A minibinder for the methyltransferase RsmD

A tyrosine stands out among the loops that form most of this site on RsmD, the enzyme that methylates guanine 966 of 16S ribosomal RNA. Here an 84-residue minibinder is edited against that surface. All structures and outcomes are predictions from models, and none has been checked by experiment.

Target sequence: MIRIIAGTKKNRRVFSLPMTHHVKPISVRMRKSLFDILRPYITGSIFLDLYAGVGVVGLEALSRGAQKVVFVDKDITCLNAIKRNIKHLELESVSTVLKGDILQNLSWLNYYSPVGYDIVYMGPPYRDAQNNPLNYSLKTLSNVVEGKLLSKYGIVISQHHINEKLDTPQSLIKFRSEKYGDTIIDFFKPKKNV

Starting binder: EEEVTEEEDEELAPLLFRLRALLADPAKKKYLKKHPKLAAKLHKARTLLQTGKFKASKKSIEAVESMMEKVDEAVEKLEAAAAQ

The two are predicted to dock like this:
Amino acid sequence: MIRIIAGTKKNRRVFSLPMTHHVKPISVRMRKSLFDILRPYITGSIFLDLYAGVGVVGLEALSRGAQKVVFVDKDITCLNAIKRNIKHLELESVSTVLKGDILQNLSWLNYYSPVGYDIVYMGPPYRDAQNNPLNYSLKTLSNVVEGKLLSKYGIVISQHHINEKLDTPQSLIKFRSEKYGDTIIDFFKPKKNV
Amino acid sequence: EEEVTEEEDEELAPLLFRLRALLADPAKKKYLKKHPKLAAKLHKARTLLQTGKFKASKKSIEAVESMMEKVDEAVEKLEAAAAQ
Repeated sequence: MIRIIAGTKKNRRVFSLPMTHHVKPISVRMRKSLFDILRPYITGSIFLDLYAGVGVVGLEALSRGAQKVVFVDKDITCLNAIKRNIKHLELESVSTVLKGDILQNLSWLNYYSPVGYDIVYMGPPYRDAQNNPLNYSLKTLSNVVEGKLLSKYGIVISQHHINEKLDTPQSLIKFRSEKYGDTIIDFFKPKKNV
Repeated sequence: EEEVTEEEDEELAPLLFRLRALLADPAKKKYLKKHPKLAAKLHKARTLLQTGKFKASKKSIEAVESMMEKVDEAVEKLEAAAAQ
């Protein structure tokens, strides 16, 4: 059972996918820790949820005061689940749901926020349906940078498996890193012009 | 040439975060609907800050802070009156 932890939709249910679906949502512990860290940034933010799954991260962001969330996933079953959850939580007016392959160019996402995104969250799947490692995190982070998706003071958050070596792109600084068992959550911000 | 010094970046990020929080606050949004010229100035400031186009100076920073204080004080008075 997935529930919103805090904010205007606290304790409201988020509908999940059947157990046969290979996508694994973020744990309650990790989601609580993530949004405790995001407290200074979240209110009034434009939030991009990449590999959104059923939308639990983006929906938590809206409940905690994000201005709007853009949800991106390429899996149509996930997209339908996100839309169902948005309707259930009465969040349609602050949500945009988009189909996209995040391993491709992402500059088209600038159309949906011309000022850029204040928070970009990326939680790619660790494994495919055959349990093979995927290693999507570096390519995704590169695509976020190359797409110029961040607003001036925006941040990027990467949830990835401890076995993925995620080098910091030249244009970014990692300012925080958290470990939860075999999962790493890294936080990046743009370098200052020097 | 767009120039934002390292010192200006350090001042502008907290200003932006406070402004975003103000514009997201339900009571302050309600107040600003009744004050569209003030709302337009604050939303323009937020957009300029988000895009790195805010022309930072002591005067421009203080102008944004003064507008935010005006909203904060007005809403605080309204909420205090409603509580009585």

The binder's first helix lies against that tyrosine, Tyr153, and the target loop from Tyr41 to Ser45. Its third helix meets target Gln67, Val115, Asp118 and Lys152. Edited positions always belong to the binder, and the residues they touch belong to the target.

The first variant changes leucine 16 to valine in the first helix and glutamine 50 to arginine in the third. Leu16 rests on Tyr153, while Gln50 touches Val115, hydrogen-bonds to Asp118 and pairs backbones with Lys152. Once these edits are introduced, predicted binding becomes far tighter, and both are kept. Val16 still meets Tyr153. Arg50 retains the Val115 and Lys152 contacts, forms a salt bridge with Asp118, hydrogen-bonds to Gln67 and the Gly44 backbone, and lies against target Ile46 and Ser151. A long cation reaching an acidic group probably explains much of the gain, although neither edit is tested alone.

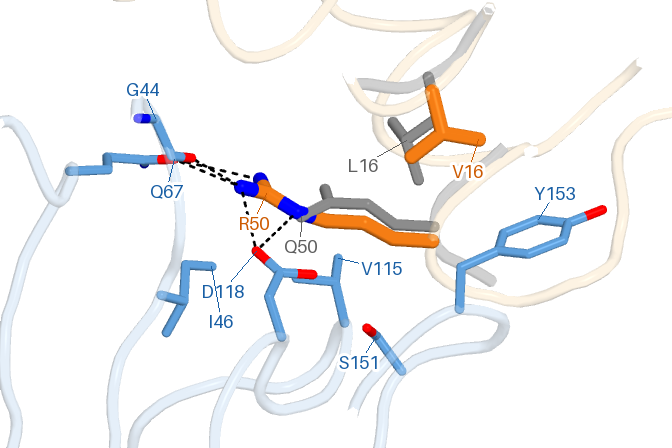
Glutamine 50 to arginine and leucine 16 to valine, with old side chains gray, new ones orange, and target residues including Asp118 and Tyr153 blue. These views use one predicted model apiece and draw its polar contacts as dashes; some don't hold up in repeat predictions, and the text doesn't count them.

The next variant changes aspartate 9 to glutamate, leucine 12 to methionine and arginine 50 to glutamine. Asp9 grazes Tyr153 and Lys192, Leu12 rests on Tyr153, and Arg50 pairs with Asp118. The predicted effect on binding is strongly unfavorable. Glu9 and Met12 behave like their predecessors, but Gln50 only brushes Val115 and Lys152, the binder shifts, and its Arg20 loses contacts. Removal of the arginine is the likeliest cause.

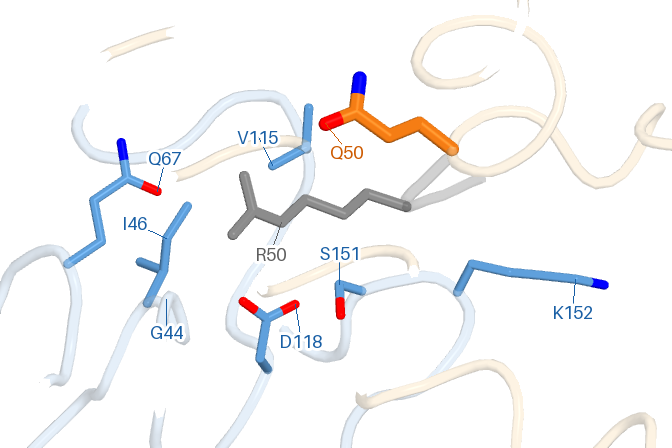
Arginine 50 to glutamine, beside target Val115, Asp118 and Lys152.

Aspartate 9 to glycine and arginine 46 to leucine accompany arginine 50 to lysine, which keeps a positive charge facing Asp118. Asp9 lightly touches Tyr153 and Lys192, and binder Arg46 skims Gln67. With these edits introduced, predicted affinity falls. The Gly9 backbone bonds to Tyr153, and Leu46 makes no lasting contact. Lys50 keeps the salt bridge but loses target Gly44, Ile46 and Gln67, suggesting that charge alone cannot replace arginine's broad, hydrogen-bonding guanidinium group.

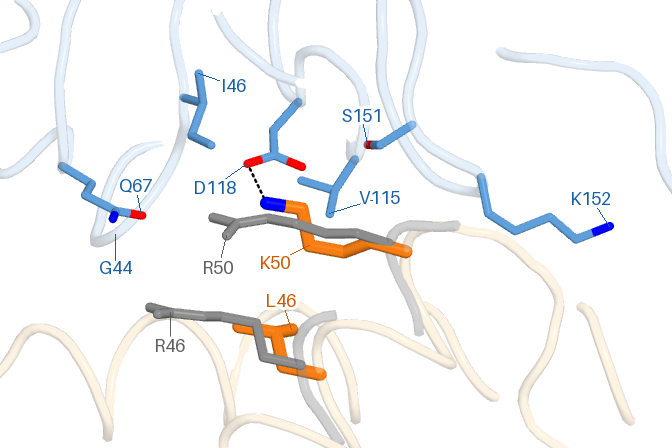
Arginine 50 to lysine and arginine 46 to leucine, near target Gly44, Gln67 and Asp118.

Valine 16 to alanine, arginine 20 to isoleucine and threonine 47 to tyrosine come together. Val16 touches Tyr153, Arg20 engages the Tyr41 backbone, Gly44 and Asp118, and Thr47 grazes Val115. As a variant of the best design so far, this is a stronger predicted binder, and it is carried forward. Ala16 still meets Tyr153, now joined by binder Phe17. Ile20 keeps only Gly44, Tyr47 settles on Val115, and Arg50 loses its bond to Gln67. Better nonpolar packing may outweigh the lost polar contacts, though the credit cannot be divided.

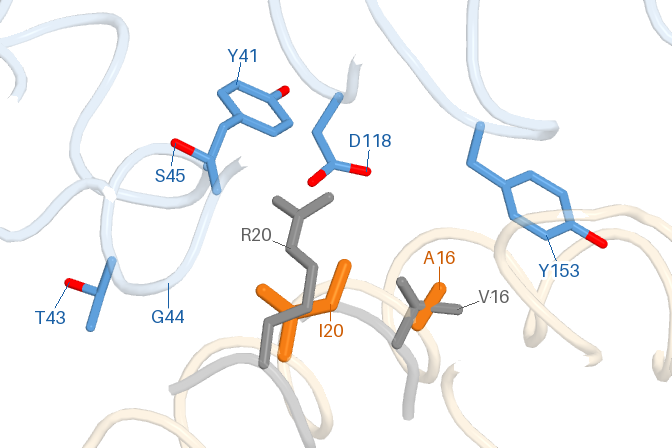
Arginine 20 to isoleucine and valine 16 to alanine, with target Gly44, Asp118 and Tyr153.

Another variant changes phenylalanine 17 to isoleucine, alanine 21 to threonine and arginine 50 to methionine. Phe17 lies against Tyr41 and Tyr153, Ala21 against Thr43, and Arg50 against Asp118. Put simply, these edits are expected to make the binder stick far less tightly. No reliable bound arrangement emerges, so new contacts cannot be assigned. Losing both an aromatic ring and a salt bridge is a plausible cause.

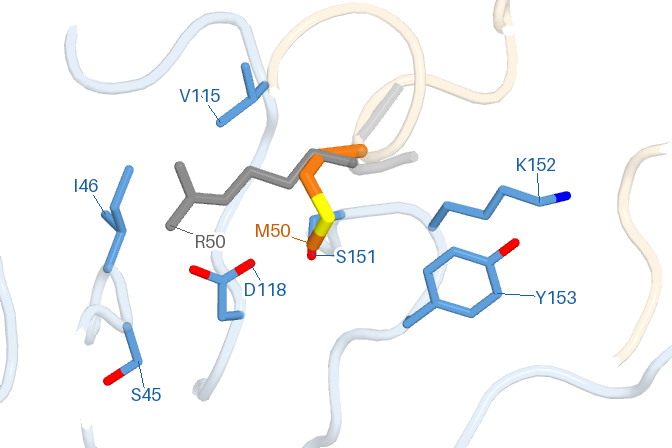
Arginine 50 to methionine, with target Ile46, Asp118 and Ser151.

Isoleucine 20 to lysine and arginine 50 to glutamine move a positive charge from the position facing Asp118 to the one covering Gly44. Once they are introduced, the design becomes a much weaker binder in the model. Lys20 bonds to the Tyr41 backbone and touches Gly44 and Ser45, while Gln50 keeps only Val115 and Lys152. Binder Arg46 takes over the salt bridge to Asp118, apparently an inadequate substitute.

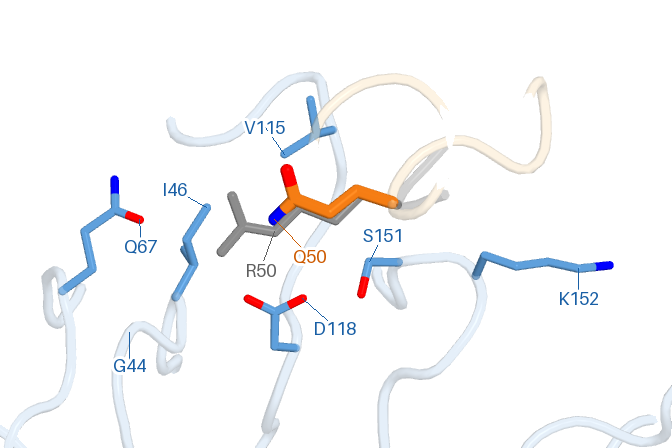
Arginine 50 to glutamine, among target Gly44, Gln67 and Asp118.

Aspartate 9 to tyrosine is combined with lysine 77 to glutamate and alanine 82 to glutamate. Asp9 skims Lys192, and the other two, in the fourth helix, have no stable target contact. The computed effect on binding is negligible, and the edits are not kept. Tyr9 leans on Lys192, which also gains a salt bridge from binder Glu6. Such contacts with a flexible lysine may be worth little by themselves.

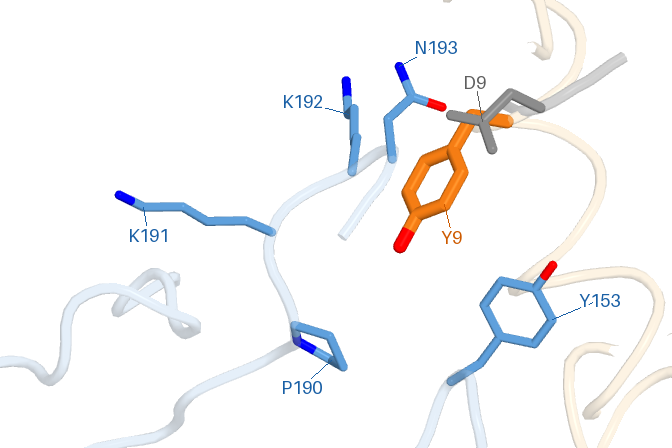
Aspartate 9 to tyrosine, near target Tyr153 and Lys192.

Glutamate 10 to lysine and alanine 24 to isoleucine alter the first helix where Glu10 brushes Lys192 and Ala24 sits on Thr43. With this pair introduced, modelled affinity falls. Lys10 finds no steady partner, while Ile24 touches Thr43 and Gly44. The larger side chain may crowd the loop, or the new positive charge may be unwelcome near the target's lysines.

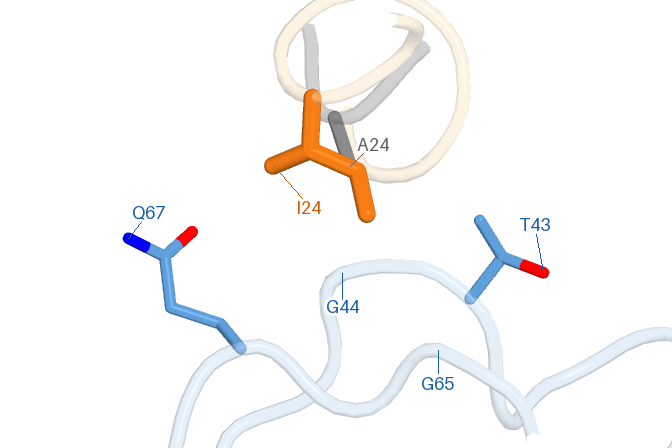
Alanine 24 to isoleucine, beside target Thr43 and Gly44.

Next come alanine 24 to methionine, arginine 46 to glutamine and leucine 49 to methionine. Ala24 rests on Thr43, Arg46 grazes Gln67, and Leu49 just reaches Lys152 and Tyr153. As a variant of the best design so far, this is predicted to bind far more weakly. Met24 trades Thr43 for Gly44 and Gln67, Gln46 makes no lasting contact, and Met49 stays peripheral. Bulk at position 24 is again suspect, but the contacts do not explain so large a loss.

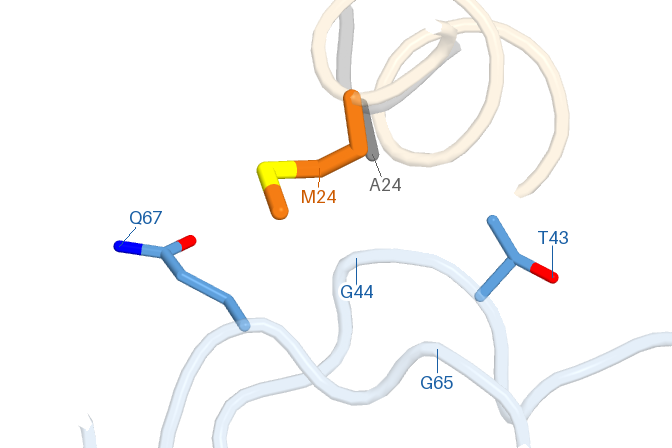
Alanine 24 to methionine, with target Thr43, Gly44 and Gln67.

Phenylalanine 17 to lysine and isoleucine 20 to valine replace the ring touching Tyr41 and Tyr153 and shorten the side chain on Gly44. Put simply, the binder is predicted to stick much less tightly. Val20 still covers Gly44 and binder Arg50 regains Gln67, but Lys17 touches only Tyr41. A flexible, charged chain is probably a poor replacement for a ring between two tyrosines.

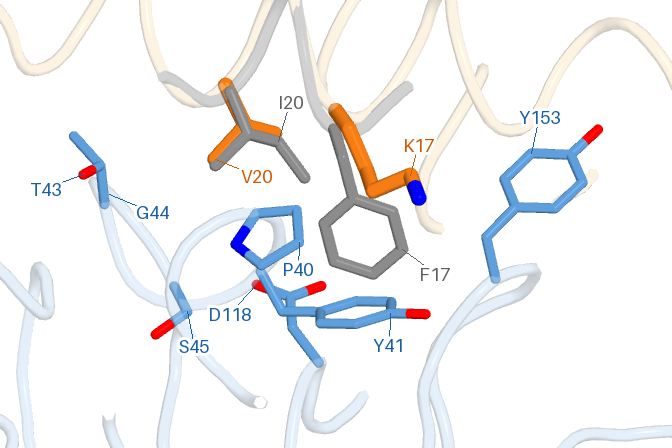
Phenylalanine 17 to lysine and isoleucine 20 to valine, with target Tyr41, Gly44 and Tyr153.

Isoleucine 20 to lysine, at the Gly44 contact, is now paired with alanine 39 to glutamine, outside the interface. Once these are introduced, predicted binding becomes far weaker. Gln39 stays clear of the target. Lys20 bonds to the Tyr41 backbone and spreads over Thr43 to Ser45, and binder Arg46 engages Asp118, but Arg50 loses Gly44 and Ser151. The lysine seems to gain its contacts at the expense of Arg50's fit.

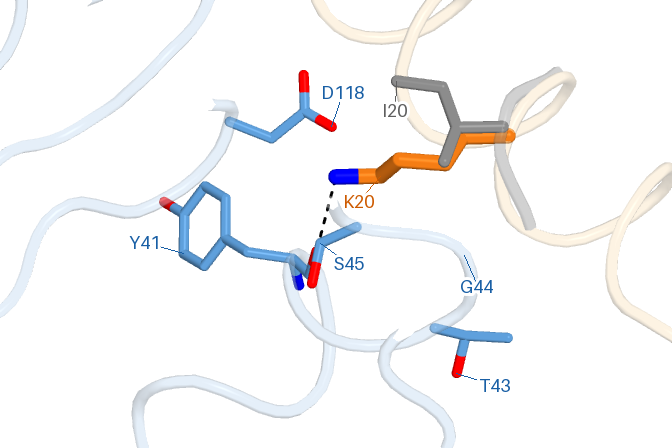
Isoleucine 20 to lysine, beside target Tyr41, Gly44 and Ser45.

A further variant changes valine 4 to isoleucine, isoleucine 20 to phenylalanine and tyrosine 47 to threonine. Val4, in the opening loop, has no steady partner, Ile20 covers Gly44, and Tyr47 rests on Val115. There is essentially no predicted effect, and the edits are set aside. Phe20 reaches Gly44 and Asp118, Thr47 only grazes Val115, and Ile4 stays free. Packing gained at one position may offset packing lost at another.

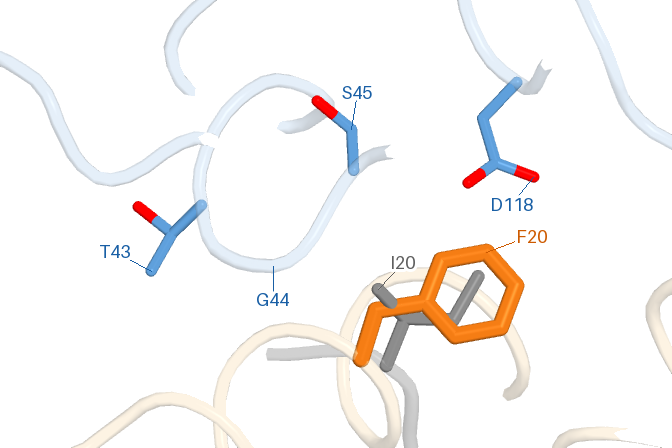
Isoleucine 20 to phenylalanine, near target Gly44 and Asp118.

Alanine 13 to isoleucine, isoleucine 20 to leucine and threonine 51 to phenylalanine alter residues touching Tyr153, Gly44 and Val115, respectively. With these introduced, computed affinity falls sharply. The binder cannot be placed with confidence, leaving no contacts to interpret. Added bulk at positions 13 and 51 may keep the helices from seating, though the leucine could also contribute.

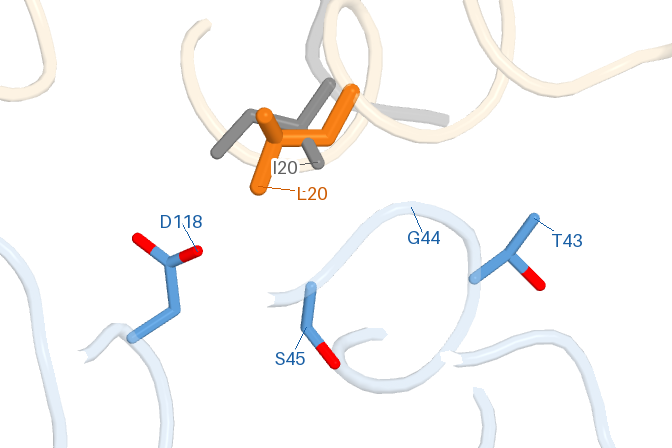
Isoleucine 20 to leucine, with target Thr43, Gly44 and Ser45.

Leucine 12 to arginine, tyrosine 31 to phenylalanine and arginine 50 to alanine follow. Leu12 touches Tyr153, Tyr31 lies off the interface in the second helix, and Arg50 engages Asp118 and its surroundings. As a variant of the best design so far, this is a far weaker predicted binder. Arg12 still meets Tyr153 and Phe31 remains uninvolved, but Ala50 keeps only the backbone bond to Lys152. The missing side chain probably dominates, even though binder Arg46 again pairs with Asp118.

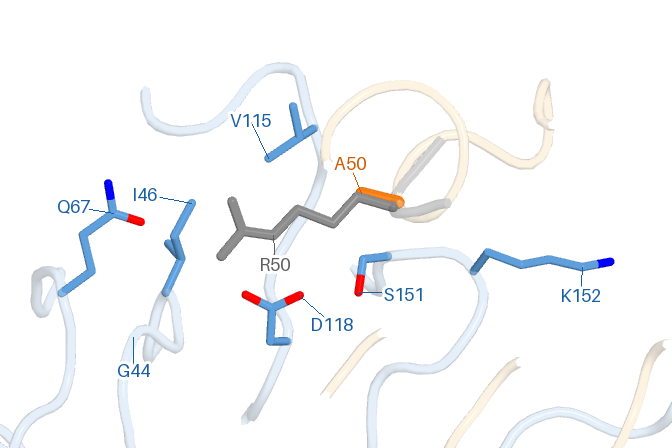
Arginine 50 to alanine, among target Val115, Asp118 and Lys152.

Aspartate 9 to tyrosine returns with proline 14 to glutamate and histidine 43 to valine. Asp9 brushes Lys192, while binder Pro14 and His43 make no lasting target contact. The predicted effect is favorable, and all three edits are kept. Tyr9 lies against Tyr153 and Lys192 and hydrogen-bonds to the Pro190 backbone. Binder Val4, Glu10 and Phe17 gain contacts with Asn193, Lys189 and Asp118, respectively. Glu14 and Val43 stay off the target, yet the earlier Tyr9 variant brought no gain, so they may act indirectly, perhaps because removing proline lets the first helix settle.

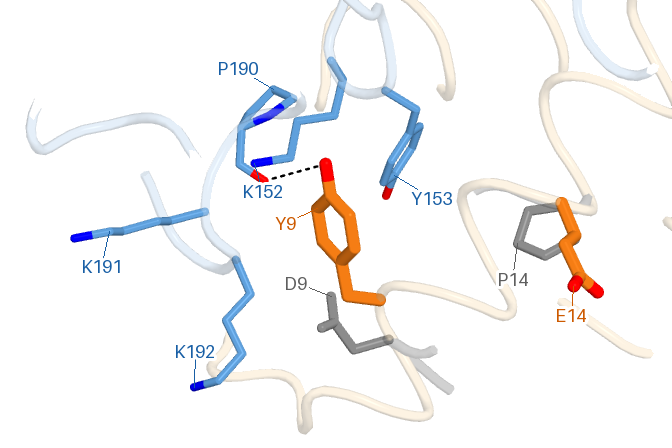
Aspartate 9 to tyrosine and proline 14 to glutamate, with target Tyr153, Pro190 and Lys192.

Glutamate 3 to glutamine comes with phenylalanine 17 to serine and isoleucine 20 to proline. Glu3 bonds to Asn193, Phe17 touches Tyr41, Asp118 and Tyr153, and Ile20 covers Gly44. With these edits introduced, predicted affinity drops steeply. Gln3 scarcely reaches Asn193, and Ser17 exchanges the ring's packing for a bond to the Pro40 backbone. Pro20 stays on Gly44, but binder Ala24 leaves Thr43. Both the lost ring and a proline-distorted helix are plausible causes.

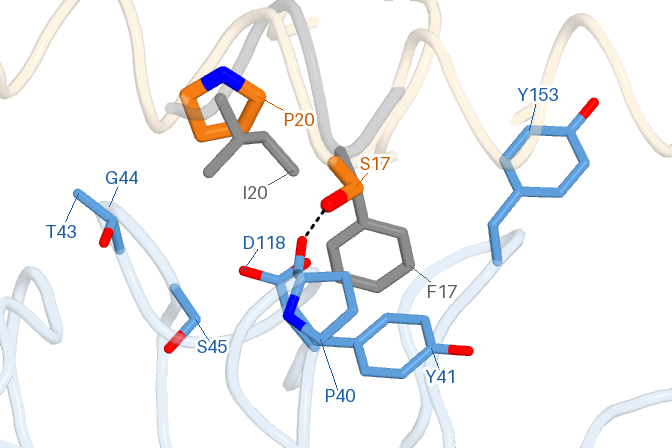
Phenylalanine 17 to serine and isoleucine 20 to proline, near target Pro40, Tyr41 and Gly44.

Glutamate 2 to glutamine and arginine 50 to phenylalanine change a residue skimming Asn193 and the salt-bridge partner of Asp118. As a variant of the best design so far, this is expected to bind far more weakly. Gln2 remains marginal. Phe50 touches Asp118 and Ser151 and keeps the Lys152 backbone bond, but a ring supplies neither the salt bridge nor the hydrogen bond to Gly44, which likely accounts for the loss.

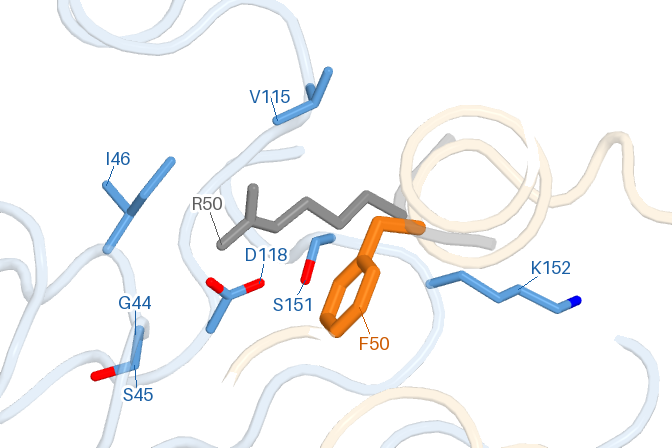
Arginine 50 to phenylalanine, beside target Gly44, Asp118 and Ser151.

Glutamate 6 to aspartate, alanine 13 to serine and threonine 51 to valine affect contacts with Lys192, Tyr153 and Val115, respectively. Put simply, the binder is predicted to stick about as before, and the edits are not adopted. Each residue keeps its partner, and Asp6 adds a salt bridge to Lys192. These positions appear to tolerate side chains of similar size.

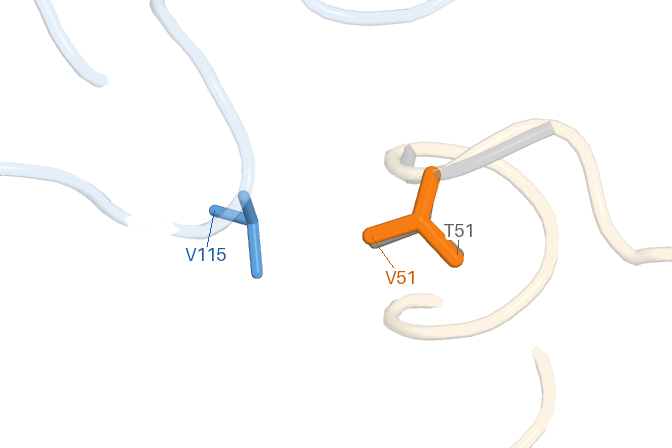
Threonine 51 to valine, beside target Val115.

The best design overall carries Tyr9, Glu14, Ala16, Ile20, Val43, Tyr47 and Arg50. Its interface is modelled with confidence, and it is predicted to bind far better than the starting design.

Final binder: EEEVTEEEYEELAELAFRLIALLADPAKKKYLKKHPKLAAKLVKARYLLRTGKFKASKKSIEAVESMMEKVDEAVEKLEAAAAQ

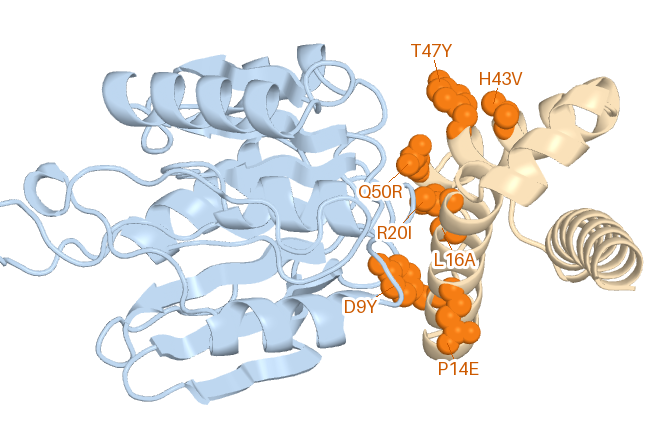
The final complex, with the target pale blue, the binder pale orange and side chains that differ from the start as orange spheres.

Against RsmD, the predictions favor arginine at binder position 50 above all, where it pairs with target Asp118, bonds to the Gly44 backbone and fits against Ile46, Val115 and Ser151. Every variant replacing it fares worse, even with lysine, although each carries other edits too. They also favor an aromatic ring at 17 between target Tyr41 and Tyr153, and a nonpolar residue such as isoleucine or phenylalanine at 20 over Gly44. Binder Tyr9, Leu12 and small residues at 13 and 16 complete the cover on Tyr153, while Tyr47 and a compact residue at 51 meet Val115. The predictions argue against lysine at 20 and, less certainly because the edits come in groups, against proline at 20, polar side chains at 17, and added bulk at 13, 24 or 51.